The target is a DUF6287 domain-containing protein from an unclassified Micromonospora, possibly just one domain of it.

Target sequence: MSVRRTWTLLVSLLLVGGCAWGCGPVGPSPHLTQEELAGTWVNDQGATLEVNSDGTFTAAALRACATKDEPLDFEPDSGQGTWELEAPEALSPYQTVNLRFGPPENFAWDDWLADDDEMFFFIGDPDSNERCTFRRK

Starting minibinder sequence: MPERKFRVDLVIKRDKDGNEVARYYILPDGKRISPELVENAKSVTPLKDMERKYKGYTYDMYRYLVELP

Every structure and binding outcome here is a computer prediction, not a measurement.

Q: In trial 1, how does p.Tyr24Phe, in the binder's second strand, compare with the parent sequence (the best design so far)?

A: It is inferior by the score and is dropped. Tyr24 only grazes the target's Asp127, and with Phe the binder cannot be placed reliably. The missing hydroxyl may matter, but so faint a contact does not explain the result.

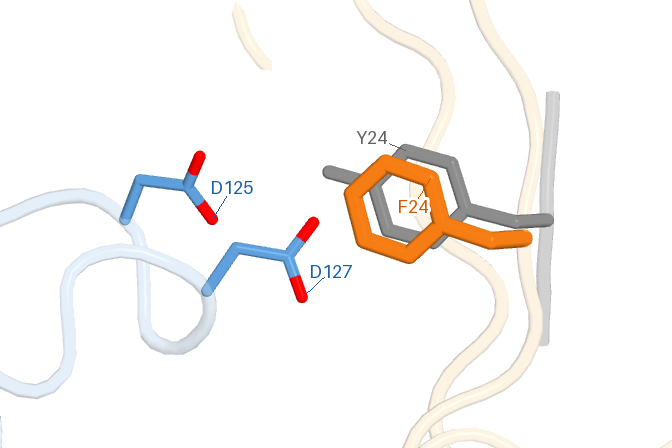
p.Tyr24Phe is overlaid on the earlier pose near Asp125 and Asp127, with the old side chain gray, the new one orange and target residues blue. In every panel, a dashed line is a polar contact in that particular model; the text counts only contacts that most of the models share.

Q: What does p.Arg7Lys, in the binder's first strand, do in trial 2?

A: The score is essentially unchanged, so the parent sequence stays. Like Arg, Lys forms salt bridges with the target's Glu86 and Glu89 and a backbone hydrogen bond to Glu89. It adds a hydrogen bond to target Thr96 but no longer packs against Glu86, while binder Pro28 loses contact with target Leu113. Either positive side chain seems to suit this acidic loop here.

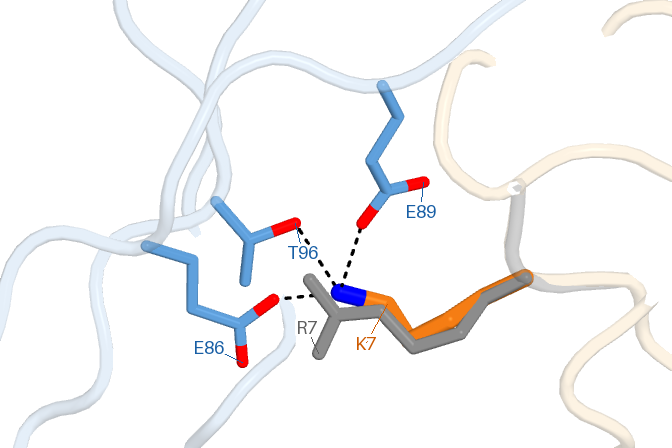
p.Arg7Lys is shown in the new pose with target Glu86, Glu89 and Thr96.

Q: Trial 3 makes the replacement p.Arg63Ile in the binder's fourth strand. How does it fare?

A: By the score it is inferior, and Arg stays. Arg63 pairs its positive charge with the target's Asp110 and Asp111, which the short, hydrophobic Ile cannot do. No dependable pose emerges for the variant, suggesting that these salt bridges help position the binder.

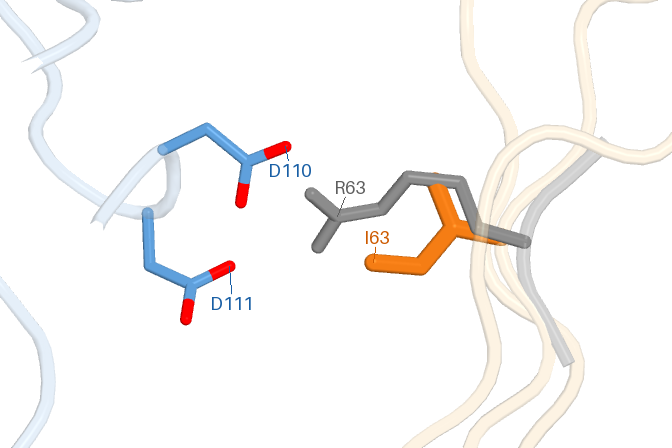
p.Arg63Ile is overlaid on the earlier pose beside target Asp110 and Asp111.

Q: What follows from p.Tyr54Phe, in the binder's third strand, in trial 4?

A: This variant is superior by the score and becomes the parent sequence. Tyr54 lies against the target's Asp69, Gly124, Asp125 and Ser128 and hydrogen-bonds to Glu130. Phe keeps only the packing on Gly124 and Asp125, and binder Tyr59 loses its hydrogen bond to Asp125. Fewer contacts do not explain a gain, though a plain ring may settle more easily with no hydroxyl to accommodate.

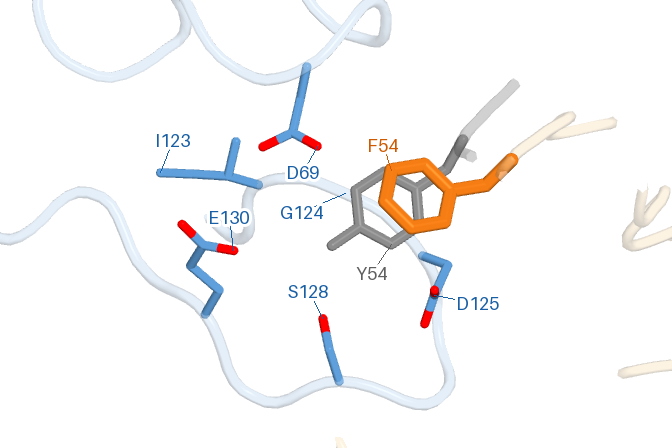
p.Tyr54Phe is shown among target Asp69, Ile123, Gly124, Asp125, Ser128 and Glu130.

Q: Trial 5 introduces p.Glu3Pro in the loop at the binder's N-terminus. What is the result?

A: Pro is superior by the score and is carried forward. Both residues rest on the target's Pro88, Glu89 and Ala90, so the contacts alone give no reason. Pro may help by stiffening the loop, or by removing a negative charge next to Glu89.

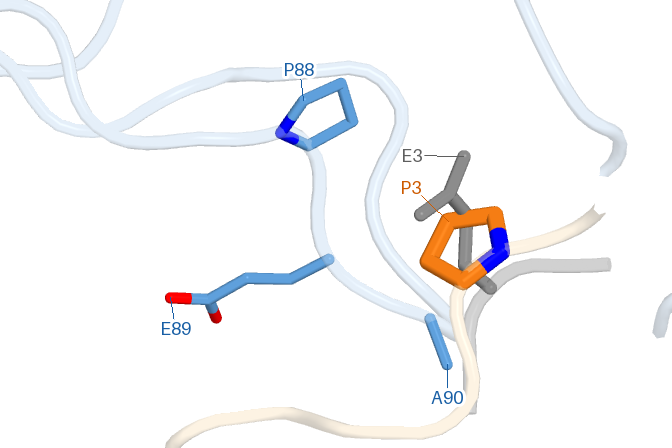
p.Glu3Pro is shown in the new pose with target Pro88, Glu89 and Ala90.

Q: In trial 6, how does p.Arg7Lys fare in a binder that now has Pro3 and Phe54?

A: It is inferior by the score and is not kept. Lys again bridges the target's Glu86 and Glu89 and bonds to Thr96, so the local contacts do not account for this. Elsewhere, binder Lys13 and Tyr24 lose their bonds to target Asp127, and Tyr59 leaves target Pro126. Binder Ile26 gains packing on Pro126 and Asp127, and Lys55 pairs with target Glu130. The effect of a replacement apparently depends on the surrounding sequence.

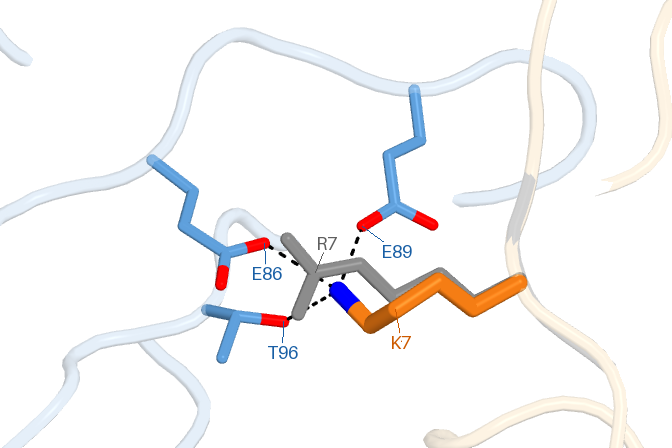
p.Arg7Lys is shown with target Glu86, Glu89 and Thr96.

Q: Trial 7 combines p.Lys5Arg + p.Arg7Lys + p.Lys48Arg, in the binder's first and third strands. What happens?

A: The combination is far inferior by the score and is discarded. In the parent sequence, Lys5 makes a backbone-to-backbone hydrogen bond with target Ala90, Arg7 engages target Glu86 and Glu89, and Lys48 pairs with target Asp110. The variant's placement is too uncertain to read contacts from. Every charge is preserved, so side-chain shape may matter, but no single replacement can be blamed.

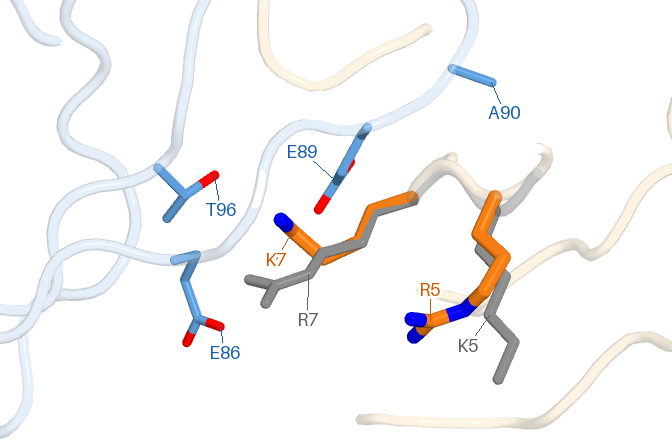
p.Arg7Lys and p.Lys5Arg are overlaid on the earlier pose near target Glu86, Glu89, Ala90 and Thr96.

Q: Trial 8 tests p.Arg7Lys + p.Pro28Leu + p.Asp29Ser, the latter two in the loop after the binder's second strand. How does it compare?

A: It is superior by the score, and all three enter the parent sequence. Lys7 keeps the salt bridges to target Glu86 and Glu89 and adds the bond to Thr96. Where Pro28 packs on target Leu113, Leu only brushes Thr96, Asp110, Leu113 and Phe122. Ser29 rests on target Tyr94, as Asp does.

Elsewhere, binder Tyr24 gains packing on target Asp127, Arg52 a salt bridge to Asp111 and Tyr59 a hydrogen bond to Asp125, while Lys13 and Tyr59 lose bonds to Asp127. Shedding a negative charge may help against this acidic surface, but the credit cannot be divided.

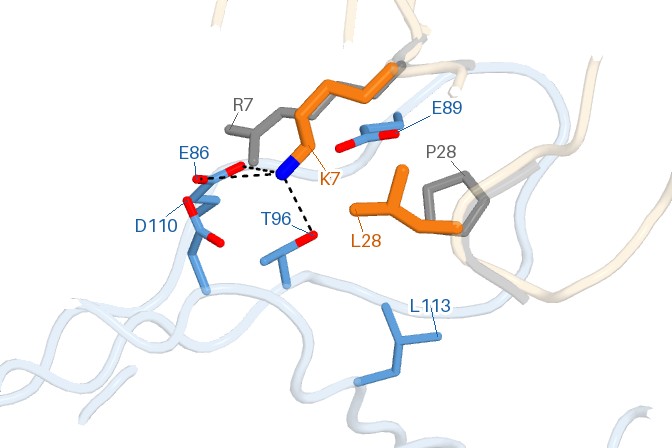
p.Arg7Lys and p.Pro28Leu are shown with target Glu86, Glu89, Thr96, Asp110 and Leu113.

Q: What comes of p.Lys5Asn + p.Leu28Phe + p.Phe54Tyr in trial 9?

A: The set is inferior by the score, so none is adopted. Asn5 retains the backbone bond to target Ala90. Phe28 packs on target Leu113 in place of Leu's scattered light contacts. Tyr54 keeps Phe's packing on target Glu70, Gly124 and Asp125, adding contact with Pro126 and a hydrogen bond to Glu70. These extra contacts do not explain the decline. It agrees with the earlier preference for Phe54, though this trial isolates no cause.

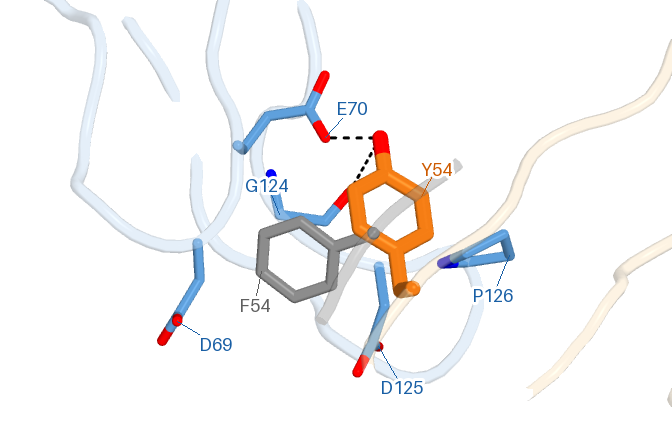
p.Phe54Tyr is shown with target Asp69, Glu70, Gly124, Asp125 and Pro126.

Q: Trial 10 applies p.Lys5Arg by itself. What is its effect?

A: The two designs are about level by the score, and Lys stays. The hydrogen bond to target Ala90 uses only backbone atoms and survives, which probably explains the tolerance. Elsewhere, binder Lys13 regains its salt bridge to target Asp127, while Tyr24 loses its packing there and Arg52 its salt bridge to Asp111.

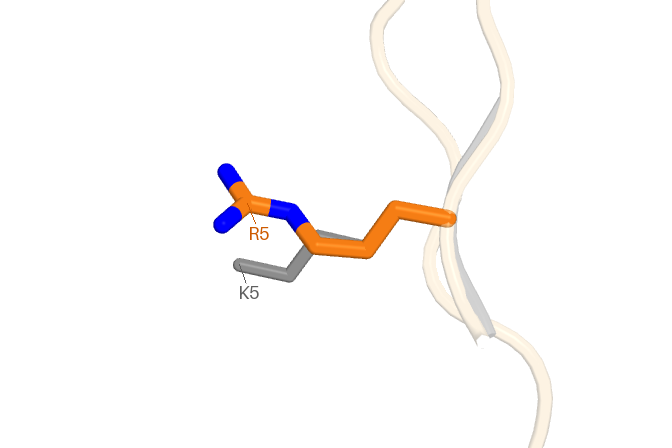
p.Lys5Arg is shown with no target residue near enough to be drawn.

Q: How does the binder respond to p.Arg63Tyr in trial 11?

A: Tyr is inferior by the score and is set aside. The salt bridges to target Asp110 and Asp111 give way to a glancing contact with Asp111. Binder Arg52 also loses its bridge to Asp111, and new bonds from Lys13 and Tyr59 to target Asp127 apparently do not compensate. With both Ile and Tyr falling short, positive charge is the likely requirement at position 63.

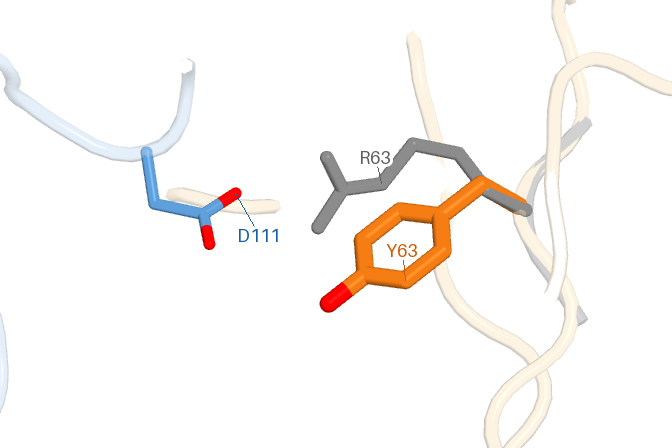
p.Arg63Tyr is shown in the new pose beside target Asp111.

Q: In trial 12, what does p.Leu28Phe do on its own?

A: It proves inferior by the score, and Leu remains. Phe packs on the target's Leu113, which Leu only skims, but the binder shifts. Binder Tyr24 loses its packing on target Asp127, and Tyr59 its hydrogen bond to Asp125. The rigid ring may be too bulky to fit without disturbing other contacts, and it could have contributed to the result of trial 9.

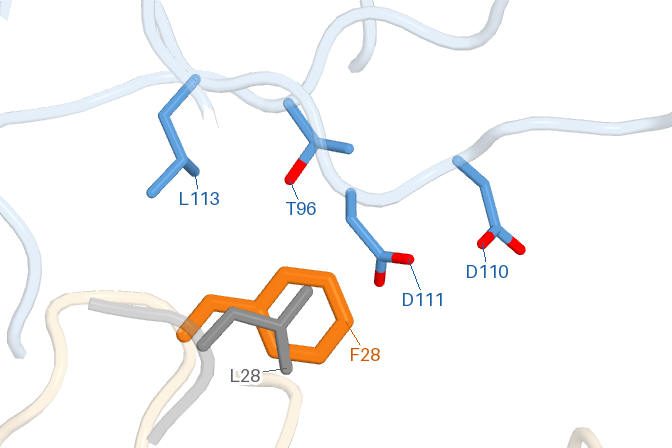
p.Leu28Phe is shown in the new pose with target Thr96, Asp110, Asp111 and Leu113.

Q: Trial 13 makes the replacement p.Arg52Lys in the binder's third strand. Where does that leave the design?

A: It is on a par by the score, so the parent sequence stands. Arg52 forms salt bridges with target Glu75 and Asp111, whereas Lys merely brushes Gly124. Binder Lys13 gains a bridge to target Asp127, which may offset the loss. The Arg52 bridges also come and go between models, suggesting that they contribute little.

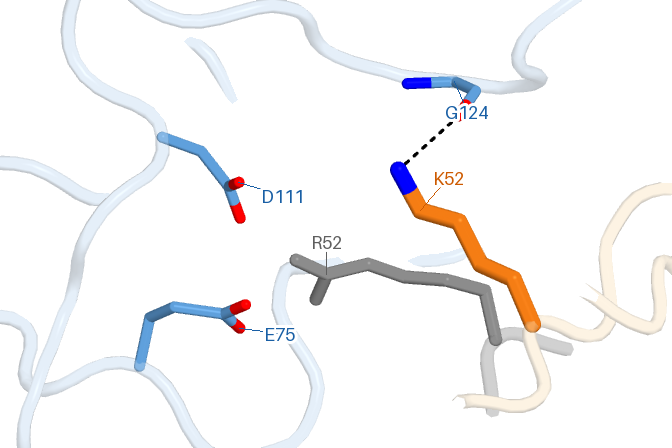
p.Arg52Lys is shown with target Glu75, Asp111 and Gly124.

Q: What is the outcome of p.Tyr59Asn, in the binder's fourth strand, in trial 14?

A: By the score Asn is superior, and it joins the parent sequence. It keeps Tyr's hydrogen bond to target Asp125 but gives up the packing on Asp125 and Pro126. Binder Lys13 gains a salt bridge and Tyr57 a hydrogen bond, both to Asp125, while Tyr24 loses its contacts with target Asp127 and Arg52 its bridge to Glu75. The smaller side chain plausibly lets several polar partners gather around one carboxylate.

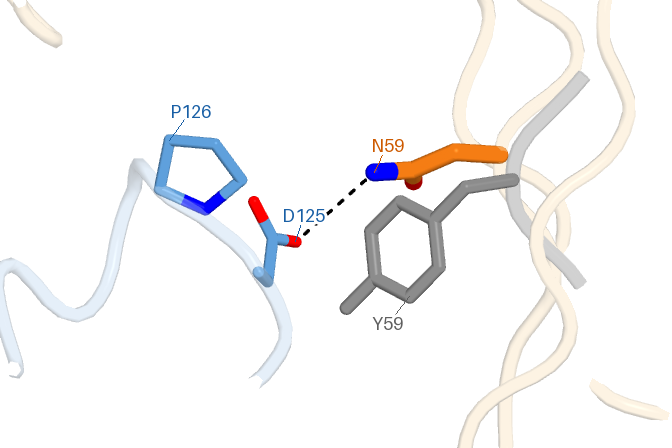
p.Tyr59Asn is shown with target Asp125 and Pro126.

Q: Trial 15 tests p.Phe54His. How does it compare with the parent sequence?

A: His is inferior by the score and is not retained. It hydrogen-bonds to target Glu70 and still lies on Asp125, but loses Phe's packing on Gly124. The binder moves, and its Tyr57 lets go of Asp125, although Ile26 reaches target Asp127 and Arg52 pairs with Asp111. Taken with the Tyr results, this suggests that the site prefers a nonpolar ring even when a hydrogen bond is available.

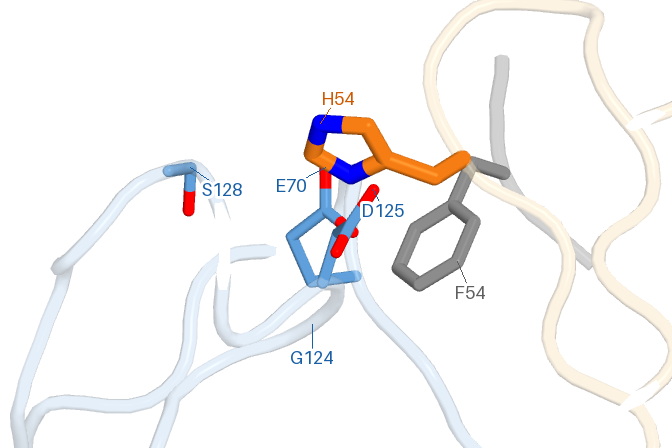
p.Phe54His is shown in the new pose with target Glu70, Gly124, Asp125 and Ser128.

Q: What happens with p.Lys7Asn in trial 16?

A: The variant is far inferior by the score, and Lys is kept. Asn preserves the backbone bond and packing at target Glu89 but loses both salt bridges, to Glu86 and Glu89, and the hydrogen bond to Thr96. The pose changes, with binder Ser29 leaving target Tyr94 and Arg52 pairing with Glu75. A short, neutral side chain seems unable to anchor this loop as Lys or Arg does.

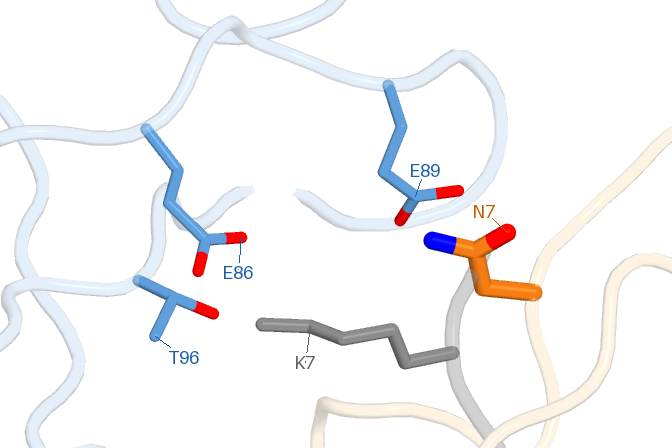
p.Lys7Asn is shown with target Glu86, Glu89 and Thr96.

Q: In trial 17, how does p.Lys53Gln, in the binder's third strand, fare?

A: The score shows no real difference, and the parent sequence is unchanged. Lys53 has no consistent target partner, and Gln only just reaches target Pro71, while binder Arg52 picks up a salt bridge to target Glu75. This charge probably matters little because it is not paired across the interface.

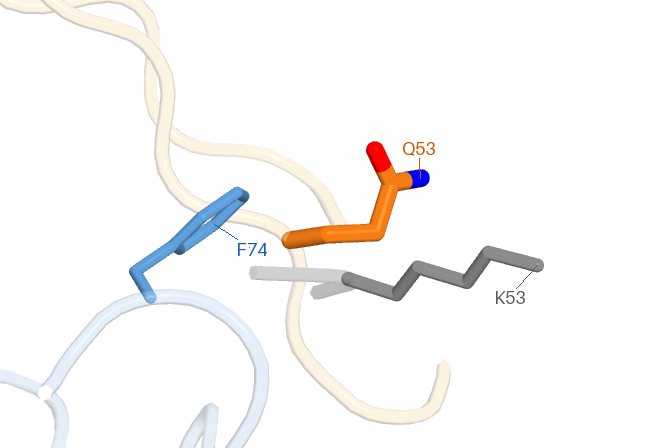
p.Lys53Gln is shown near target Phe74.

The best design overall comes from trial 14 and carries p.Glu3Pro + p.Arg7Lys + p.Pro28Leu + p.Asp29Ser + p.Tyr54Phe + p.Tyr59Asn. It is far superior to the starting design by the score, and its interface is predicted with confidence.

Final sequence: MPPRKFKVDLVIKRDKDGNEVARYYILLSGKRISPELVENAKSVTPLKDMERKFKGYTNDMYRYLVELP

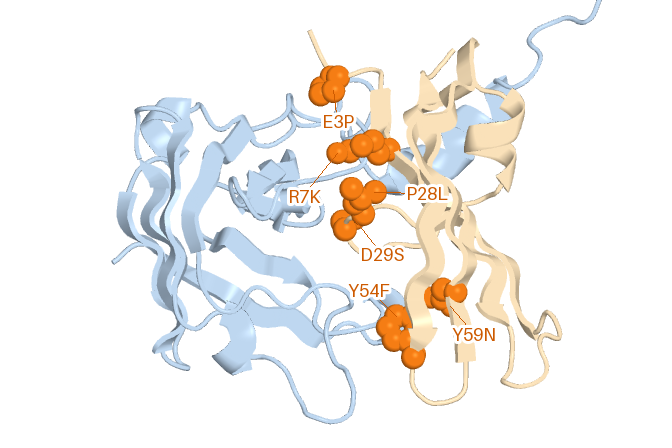
The whole final complex is shown with the target pale blue, the binder pale orange and the side chains that differ from the start as orange spheres.

Q: What do the predictions favor in a binder for this target?

A: They favor long, positive side chains facing the target's acidic loops, above all Lys or Arg at binder position 7 for Glu86 and Glu89, and Arg63 for Asp110 and Asp111. Binder Lys48 and Arg32 add salt bridges to target Asp110 and Asp127, though neither is tested alone. Around target Asp125, they favor a small polar Asn59 alongside Lys13 and Tyr57, with the nonpolar ring of Phe54 lying over Gly124 and Asp125.

Along the target's Pro88 to Tyr94 loop, Pro is preferred to Glu at binder position 3. Position 5 bonds through its backbone and accepts Lys or Arg, while Phe6, Leu27 and Ser29 supply packing.

The predictions argue against neutral residues at binder positions 7 and 63, polar rings at 54, Phe at 28 and, in the starting design at least, Phe at 24. Added contacts do not guarantee better predicted binding, and even replacements that preserve charge need checking in each new combination.